Student: The target is a fibronectin type-III domain-containing protein from Hydrogenivirga sp. 128-5-R1-1.

Target sequence: MAVKSVSADRTSISERESIQISWEVSFSSVNGLYTAEVYISSTQDVPSPAYNYRLYTANCGNGSVYTCGTTGQVRCTYTAKFNGVPTFICNTISKSIPFTGNGYLVFRACIWDSNLRYVCNKKALPLRVN

Starting minibinder: NKEELIRRYYELKREIKRLKRALRKVKRSSGGSSSTSAEIARILARLSSVTFQLHQVEDELYDYVDEDPDILEILN

Predicted starting complex, target first:
């Protein structure tokens, strides 16, 4: 399974602005299921601990029950800056991002393989957070 | 509420362990038949679903961290 592409409609984002994020994955799985995740990070990696910074998660796959398949998209909003700390929402949960400045939008796709490994691949885009 | 989310967190973690055991059992007893492949696919689909639900519960529990820092220990 691989992340073929990630794109966004902006490279810089300020308070009260939104960003549209789109992705494409390739995978060969007997059921075609993966978990999509979106992060904003000061590095090209998923920030630690992931749950603290995970702006978005979706269960993607083949079939009408899934909101995404080999392609998907999400819109995230930079809602506020409290005491210099940006907050974002992509779904119903608001998350704080512990930096401003030059950083990255990180997309990660994860799948369980038949060897009981939870395998992830990621791609990062530059994103300036004002 | 917070207590229900904590209970569900541990239920989902236990379910992942159960599904892993089930997959090992199916692979151990199989000769590569098509019915075995279908059972593996069902287990992997369930693992994906439970992992997604766990992430949703983790995200919801995050809202309680400011009032209850012990939530961070649970999520680790």
């Amino acid at each position: 399974m691989a992340v073929k592409s990630v794109s966004a409609d902006r490279t810089s984002i300020s308070e009260r602005e939104s960003i549209q994020i789109s992705w494409e994955v390739s995978f060969s799985s007997v059921n075609g299921l993966y978990t999509a995740e979106v992060y904003i990070s000061s590095t090209q990696d998923v920030p630690s601990p992931a749950y603290n910074y995970r702006l978005y998660t979706a269960n993607c796959g083949n079939g009408s029950v899934y909101t995404c398949g080999t392609t998907g998209q999400v819109r995230c909003t930079y809602t506020a800056k409290f005491n210099g700390v940006p907050t974002f929402i992509c779904n119903t949960i608001s998350k704080s991002i512990p930096f401003t400045g030059n950083g990255y939008l990180v997309f990660r796709a994860c799948i369980w393989d038949s060897n009981l490994r939870y395998v992830c691949n990621k791609k990062a885009l530059p994103l300036r957070v004002n | 509420n917070k207590e229900e989310l904590i209970r569900r967190y541990y239920e989902l973690k236990r379910e992942i362990k159960r599904l892993k055991r089930a997959l090992r059992k199916v692979k151990r007893s199989s000769g590569g038949s098509s019915s075995t492949s279908a059972e593996i696919a069902r287990i992997l689909a369930r693992l994906s679903s439970v992992t997604f639900q766990l992430h949703q519960v983790e995200d919801e529990l995050y809202d309680y961290v400011d009032e209850d820092p012990d939530i961070l220990e649970i999520l680790n």

Tutor: Every structure and effect described here is a computer prediction, not a measurement.

Student: The first trial is A41V/D59P/L75M. Binder A41 grazes target V30 and N31, D59 forms salt bridges with target R54 and K95, and L75 rests on target Y51. Does this weaken the interaction?

Tutor: No, the predicted interaction is essentially unaffected. V41 meets target V30 and P59 meets target Y51, while M75 has no lasting contact. D59's salt bridges seem dispensable here. Without a gain, the parent sequence stays.

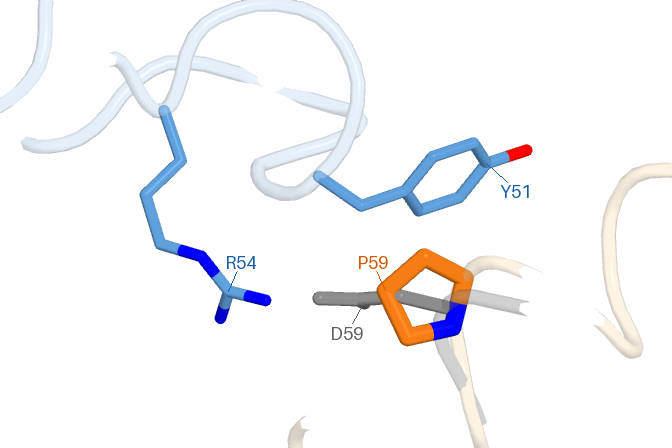
D59P near target Y51 and R54, with the old side chain gray, the new one orange and target residues blue. Each close-up shows one of several predicted models, with close polar atoms joined by dashes; the description keeps to bonds found in a majority of the models.

Student: Binder I16 touches target W112, D59 has those salt bridges, and Y62 hydrogen-bonds to target N52 and leans on target K95. Gain, loss or no change from I16A/D59L/Y62I?

Tutor: A large predicted loss. The binder cannot be placed reliably, so no contacts explain it.

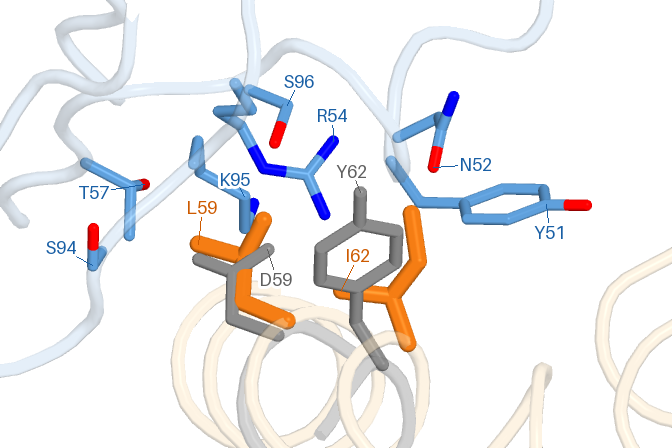
D59L/Y62I overlaid on the parent sequence's pose, near target N52, R54 and K95.

Student: Binder D63 only brushes target I93. Does D63G disrupt association?

Tutor: No, predicted association is promoted, and this becomes the parent sequence. G63 has no stable contact, while binder H55 gains target T57 and I16 leaves target W112. The benefit may be indirect.

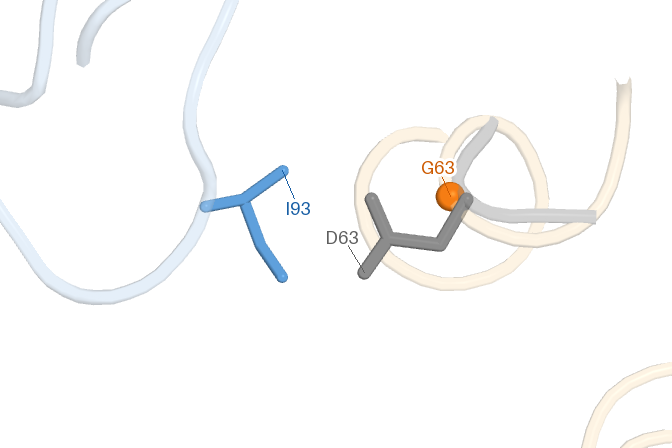
D63G near target I93.

Student: Binder L23 touches target S114 and L116, S48 hydrogen-bonds to target N59, and L75 meets target Y51. Does L23Y/S48Q/L75R weaken the interaction?

Tutor: No, the modelled interaction tightens, and all three swaps carry forward. Y23 adds a hydrogen bond to target S114's backbone. Q48 lies against target L33 and Y34, hydrogen-bonding to target T35 and the backbones of C110 and W112. R75 keeps target Y51 but approaches the like-charged target R54. Longer polar side chains may reach new partners, though no swap is isolated.

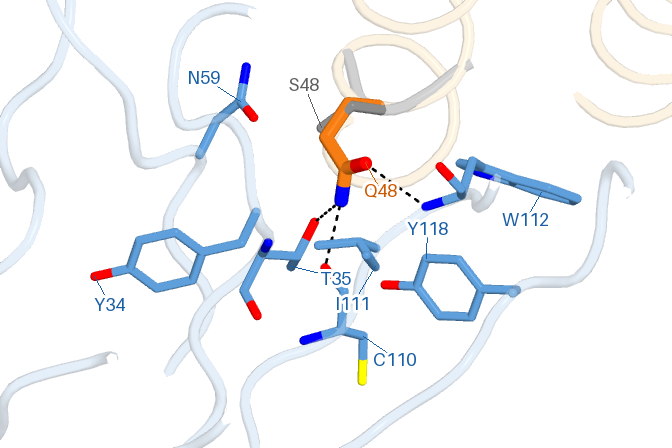
S48Q among target Y34, T35, N59, C110 and W112.

Student: Binder Y23 and Q48 hold those hydrogen bonds, while L44 skims target W112, D113 and L116. Gain, loss or no change from Y23F/L44V/Q48K?

Tutor: A large computed loss, with no trustworthy placement. Removing tyrosine's hydroxyl or burying lysine's charge could contribute.

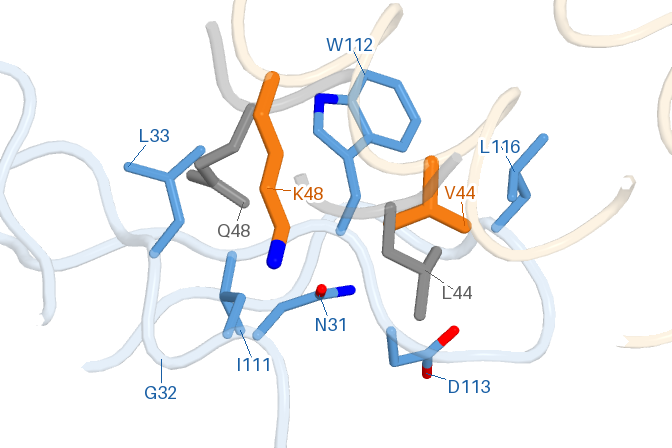
Q48K/L44V near target L33, W112 and D113.

Student: Binder L47 lies against target W112, Q48 bonds to target T35, C110 and W112, and F52 covers target T57, A58 and N59. Does L47F/Q48N/F52N disrupt association?

Tutor: Yes, predicted association is severely disrupted. F47 touches target W112 and L116, and N52 hydrogen-bonds to target T57 and A58, but the shorter N48 makes only glancing contacts. The binder's first helix also loses contacts, perhaps displaced by the bulky F47.

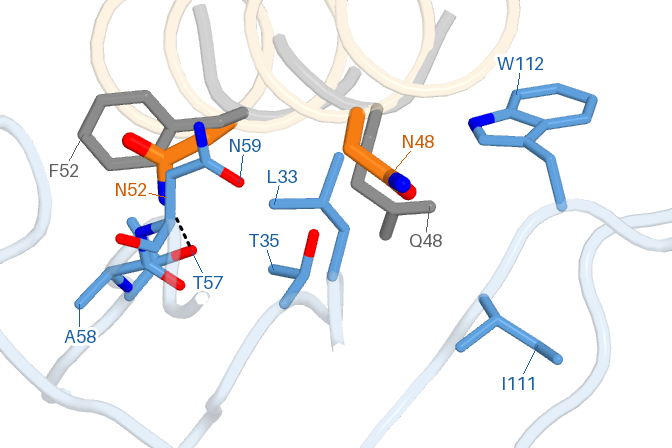
Q48N/F52N near target T35, T57, A58 and N59.

Student: Binder Q56 hardly reaches target T57. Does Q56M weaken the interaction?

Tutor: No, it is predicted to be essentially unaffected. M56 settles against target T57, but that contact apparently adds little.

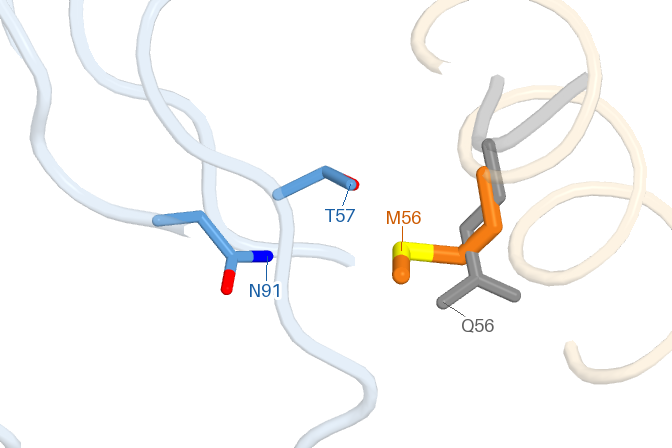
Q56M near target T57 and N91.

Student: Binder A41 touches target V30, Y62 touches target N52 and K95, and R75 sits by target Y51 and R54. Gain, loss or no change from A41R/Y62M/R75L?

Tutor: A predicted gain, giving a new parent sequence. R41 makes a backbone hydrogen bond with target N31, and M62 and L75 both rest on target Y51. Binder K27 also regains a hydrogen bond to target S114. Nonpolar packing and relief of charge repulsion may both help.

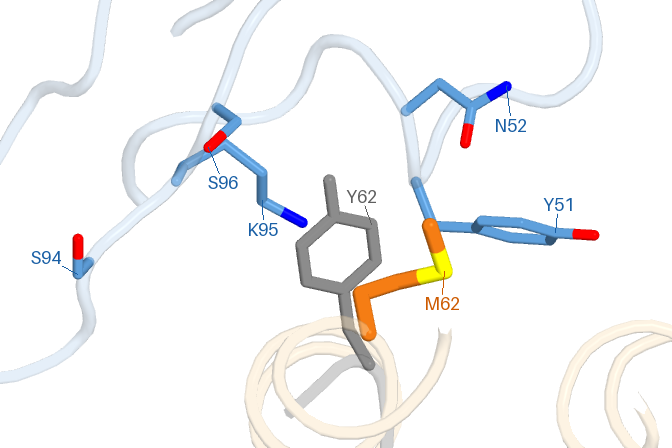
Y62M near target Y51, N52 and K95.

Student: Binder L44 meets target W112, F52 covers target T57 through N59, and N76 grazes target Y51. Does L44M/F52L/N76D disrupt association?

Tutor: No, modelled association is unaffected. M44 adds target D113, D76 remains marginal, and L52 covers the same patch, suggesting that a ring is unnecessary there.

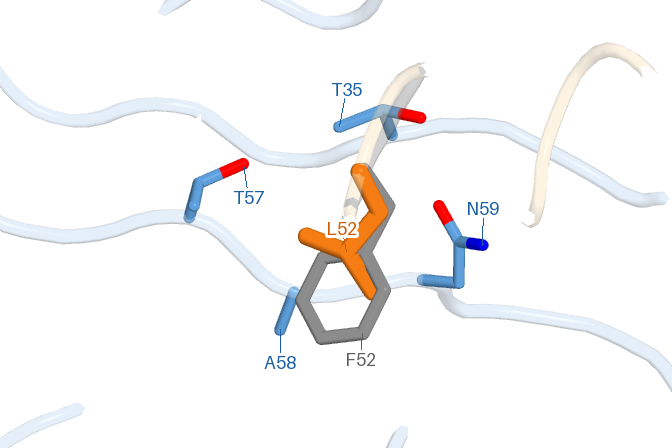
F52L beside target T57, A58 and N59.

Student: Binder Y23 bonds to target S114, L47 to target W112 through its own backbone, and Q48 to target T35, C110 and W112. Does Y23L/L47V/Q48L weaken the interaction?

Tutor: Yes, the predicted interaction weakens greatly. L23 touches target L116, V47 target W112, and L48 target L33, Y34, I111 and W112, but those hydrogen bonds vanish. Losing them together may be the cost, and valine also suits helices poorly.

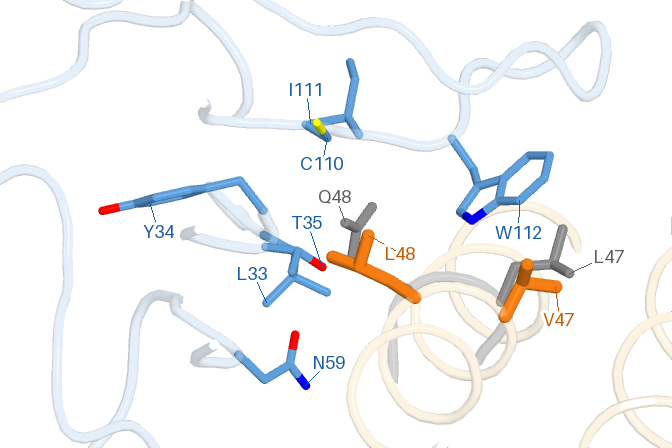
Q48L/L47V near target L33, Y34, I111 and W112.

Student: Starting from those same contacts, is it gain, loss or no change from Y23H/L47M/Q48A?

Tutor: No predicted change. H23 keeps the bond to target S114 and M47 stays on target W112, while A48 scarcely reaches anything. Q48's hydrogen bonds therefore seem dispensable in this combination.

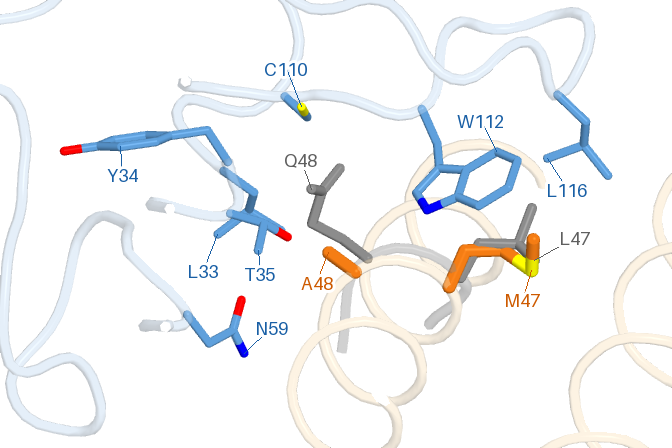
Q48A/L47M near target T35, W112 and L116.

Student: Binder Q56 brushes target T57 and I93. Does Q56R disrupt association?

Tutor: No, computed association is unaffected. R56 lies against both, but extra contact here again seems unimportant.

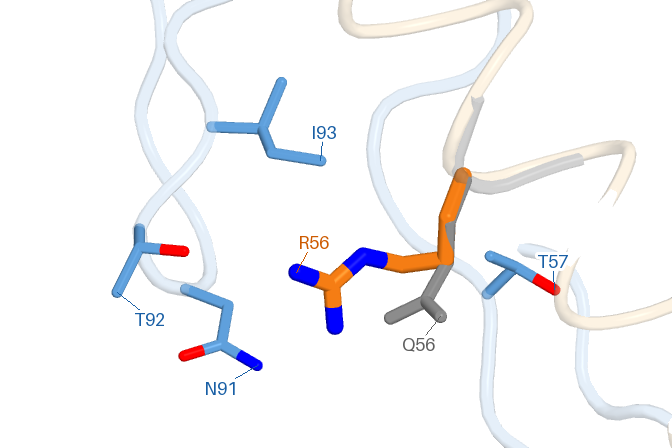
Q56R near target T57 and I93.

Student: Binder R24 touches target L116, K27 bonds to target S114, and A45 skims target N31 and L33. Does R24D/K27H/A45H weaken the interaction?

Tutor: No, the prediction is about the same. D24 and H27 largely let go, while H45 meets target L33. These contacts may be minor, or the changes may cancel.

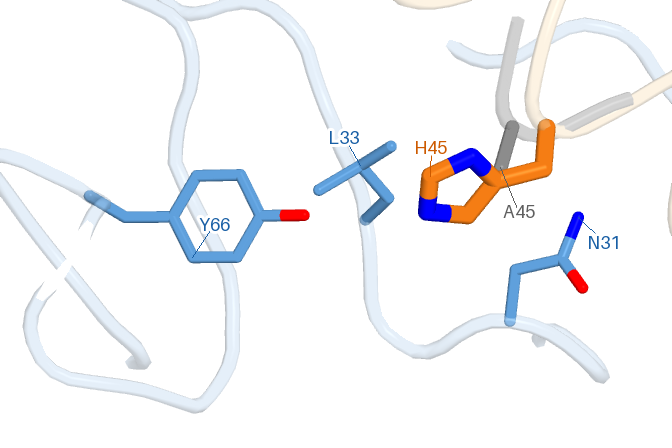
A45H near target N31 and L33.

Student: Binder L47 rests on target W112. Gain, loss or no change from L47M alone?

Tutor: No change is predicted. M47 loses the backbone hydrogen bond but touches target W112 and L116, so flexible methionine appears a fair substitute.

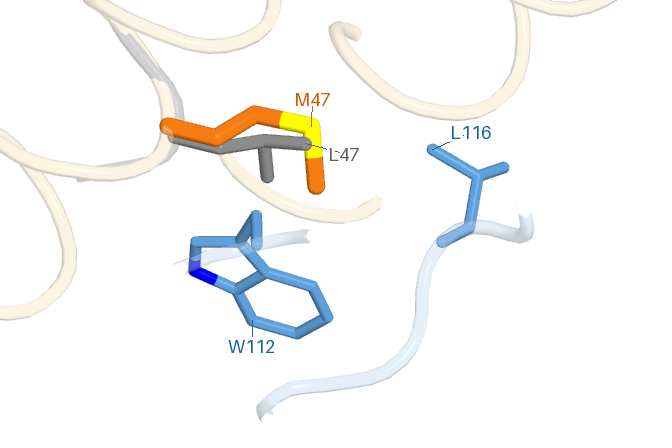
L47M beside target W112 and L116.

Student: Binder R41 bonds to target N31, E58 forms a salt bridge with target R54, and M62 touches target Y51. Does R41L/E58K/M62N disrupt association?

Tutor: Yes, predicted association is disrupted. L41 touches target V30 and N31, and N62 keeps target Y51 while bonding to target N52, but K58 has no steady partner. The charge reversal is a plausible cause, though untested alone.

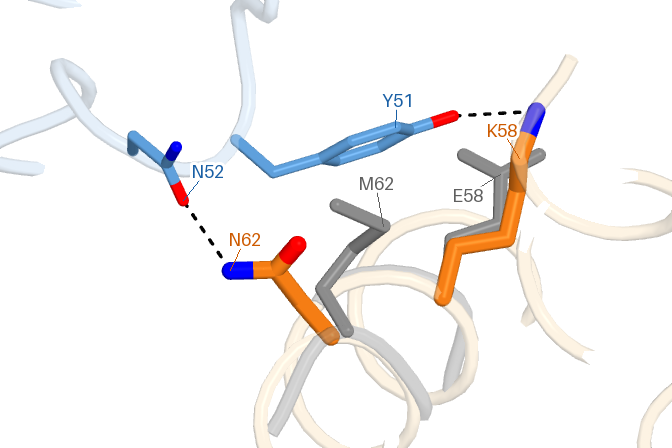
M62N/E58K with target Y51 and N52.

Student: Binder R41 bonds to target N31, L47 lies on target W112, and Q48 bonds to target T35, C110 and W112. Does R41S/L47M/Q48I weaken the interaction?

Tutor: No, the modelled interaction is essentially unaffected. S41 disengages, M47 touches target W112 and L116, and I48 fits against target L33, Y34 and I111. Packing may offset the lost hydrogen bonds.

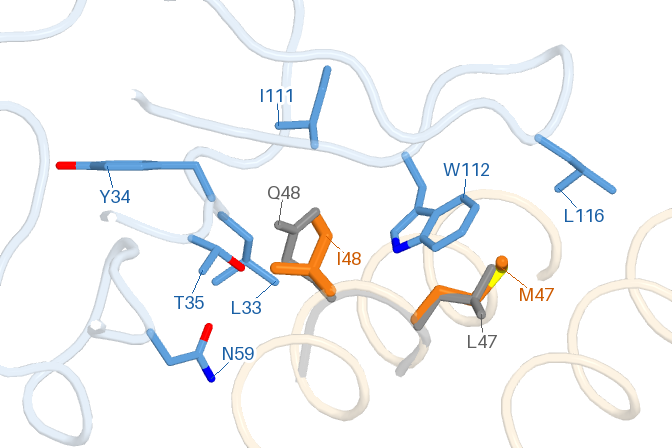
Q48I/L47M near target L33, Y34, I111 and W112.

Student: Which design is best overall?

Tutor: The parent sequence from the eighth trial, carrying L23Y/A41R/S48Q/Y62M/D63G. It is predicted to be far better than the start, with a confidently modelled interface.

Its sequence: NKEELIRRYYELKREIKRLKRAYRKVKRSSGGSSSTSAEIRRILARLQSVTFQLHQVEDELMGYVDEDPDILEILN

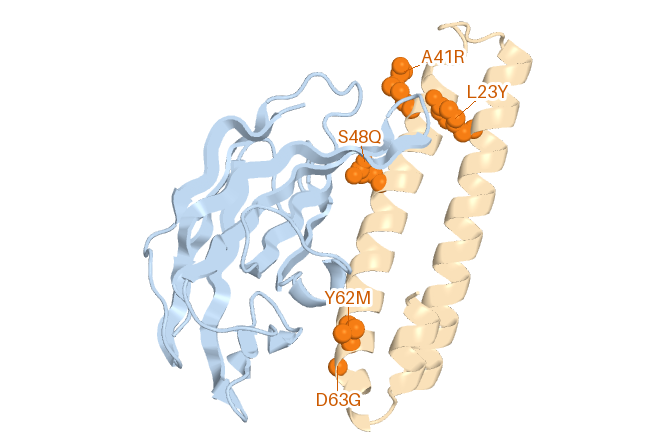
The final complex, with the target pale blue, the binder pale orange and side chains that differ from the start as orange spheres.

Student: What does this target want from a binder?

Tutor: The predictions favor covering target W112 and L116, using binder K20, Y23, L44, L47 and T51. On the binder, they favor leucine or methionine at 44 and 47, and tyrosine or histidine at 23 to hydrogen-bond to target S114. Glutamine at 48 reaches the target's backbone, although alanine and isoleucine are tolerated alongside M47.

They also favor phenylalanine or leucine at 52, an acid at 58 facing target R54, nonpolar M62 and L75 against target Y51, and glycine at 63, the only gain traced to a single swap. Added contact at 56 brings no predicted benefit.

They disfavor combinations that strip hydrogen-bonding groups from both 23 and 48, put phenylalanine or valine at 47, or reverse the charge at 58, as well as I16A/D59L/Y62I. Each warning comes from grouped swaps, so individual blame remains uncertain.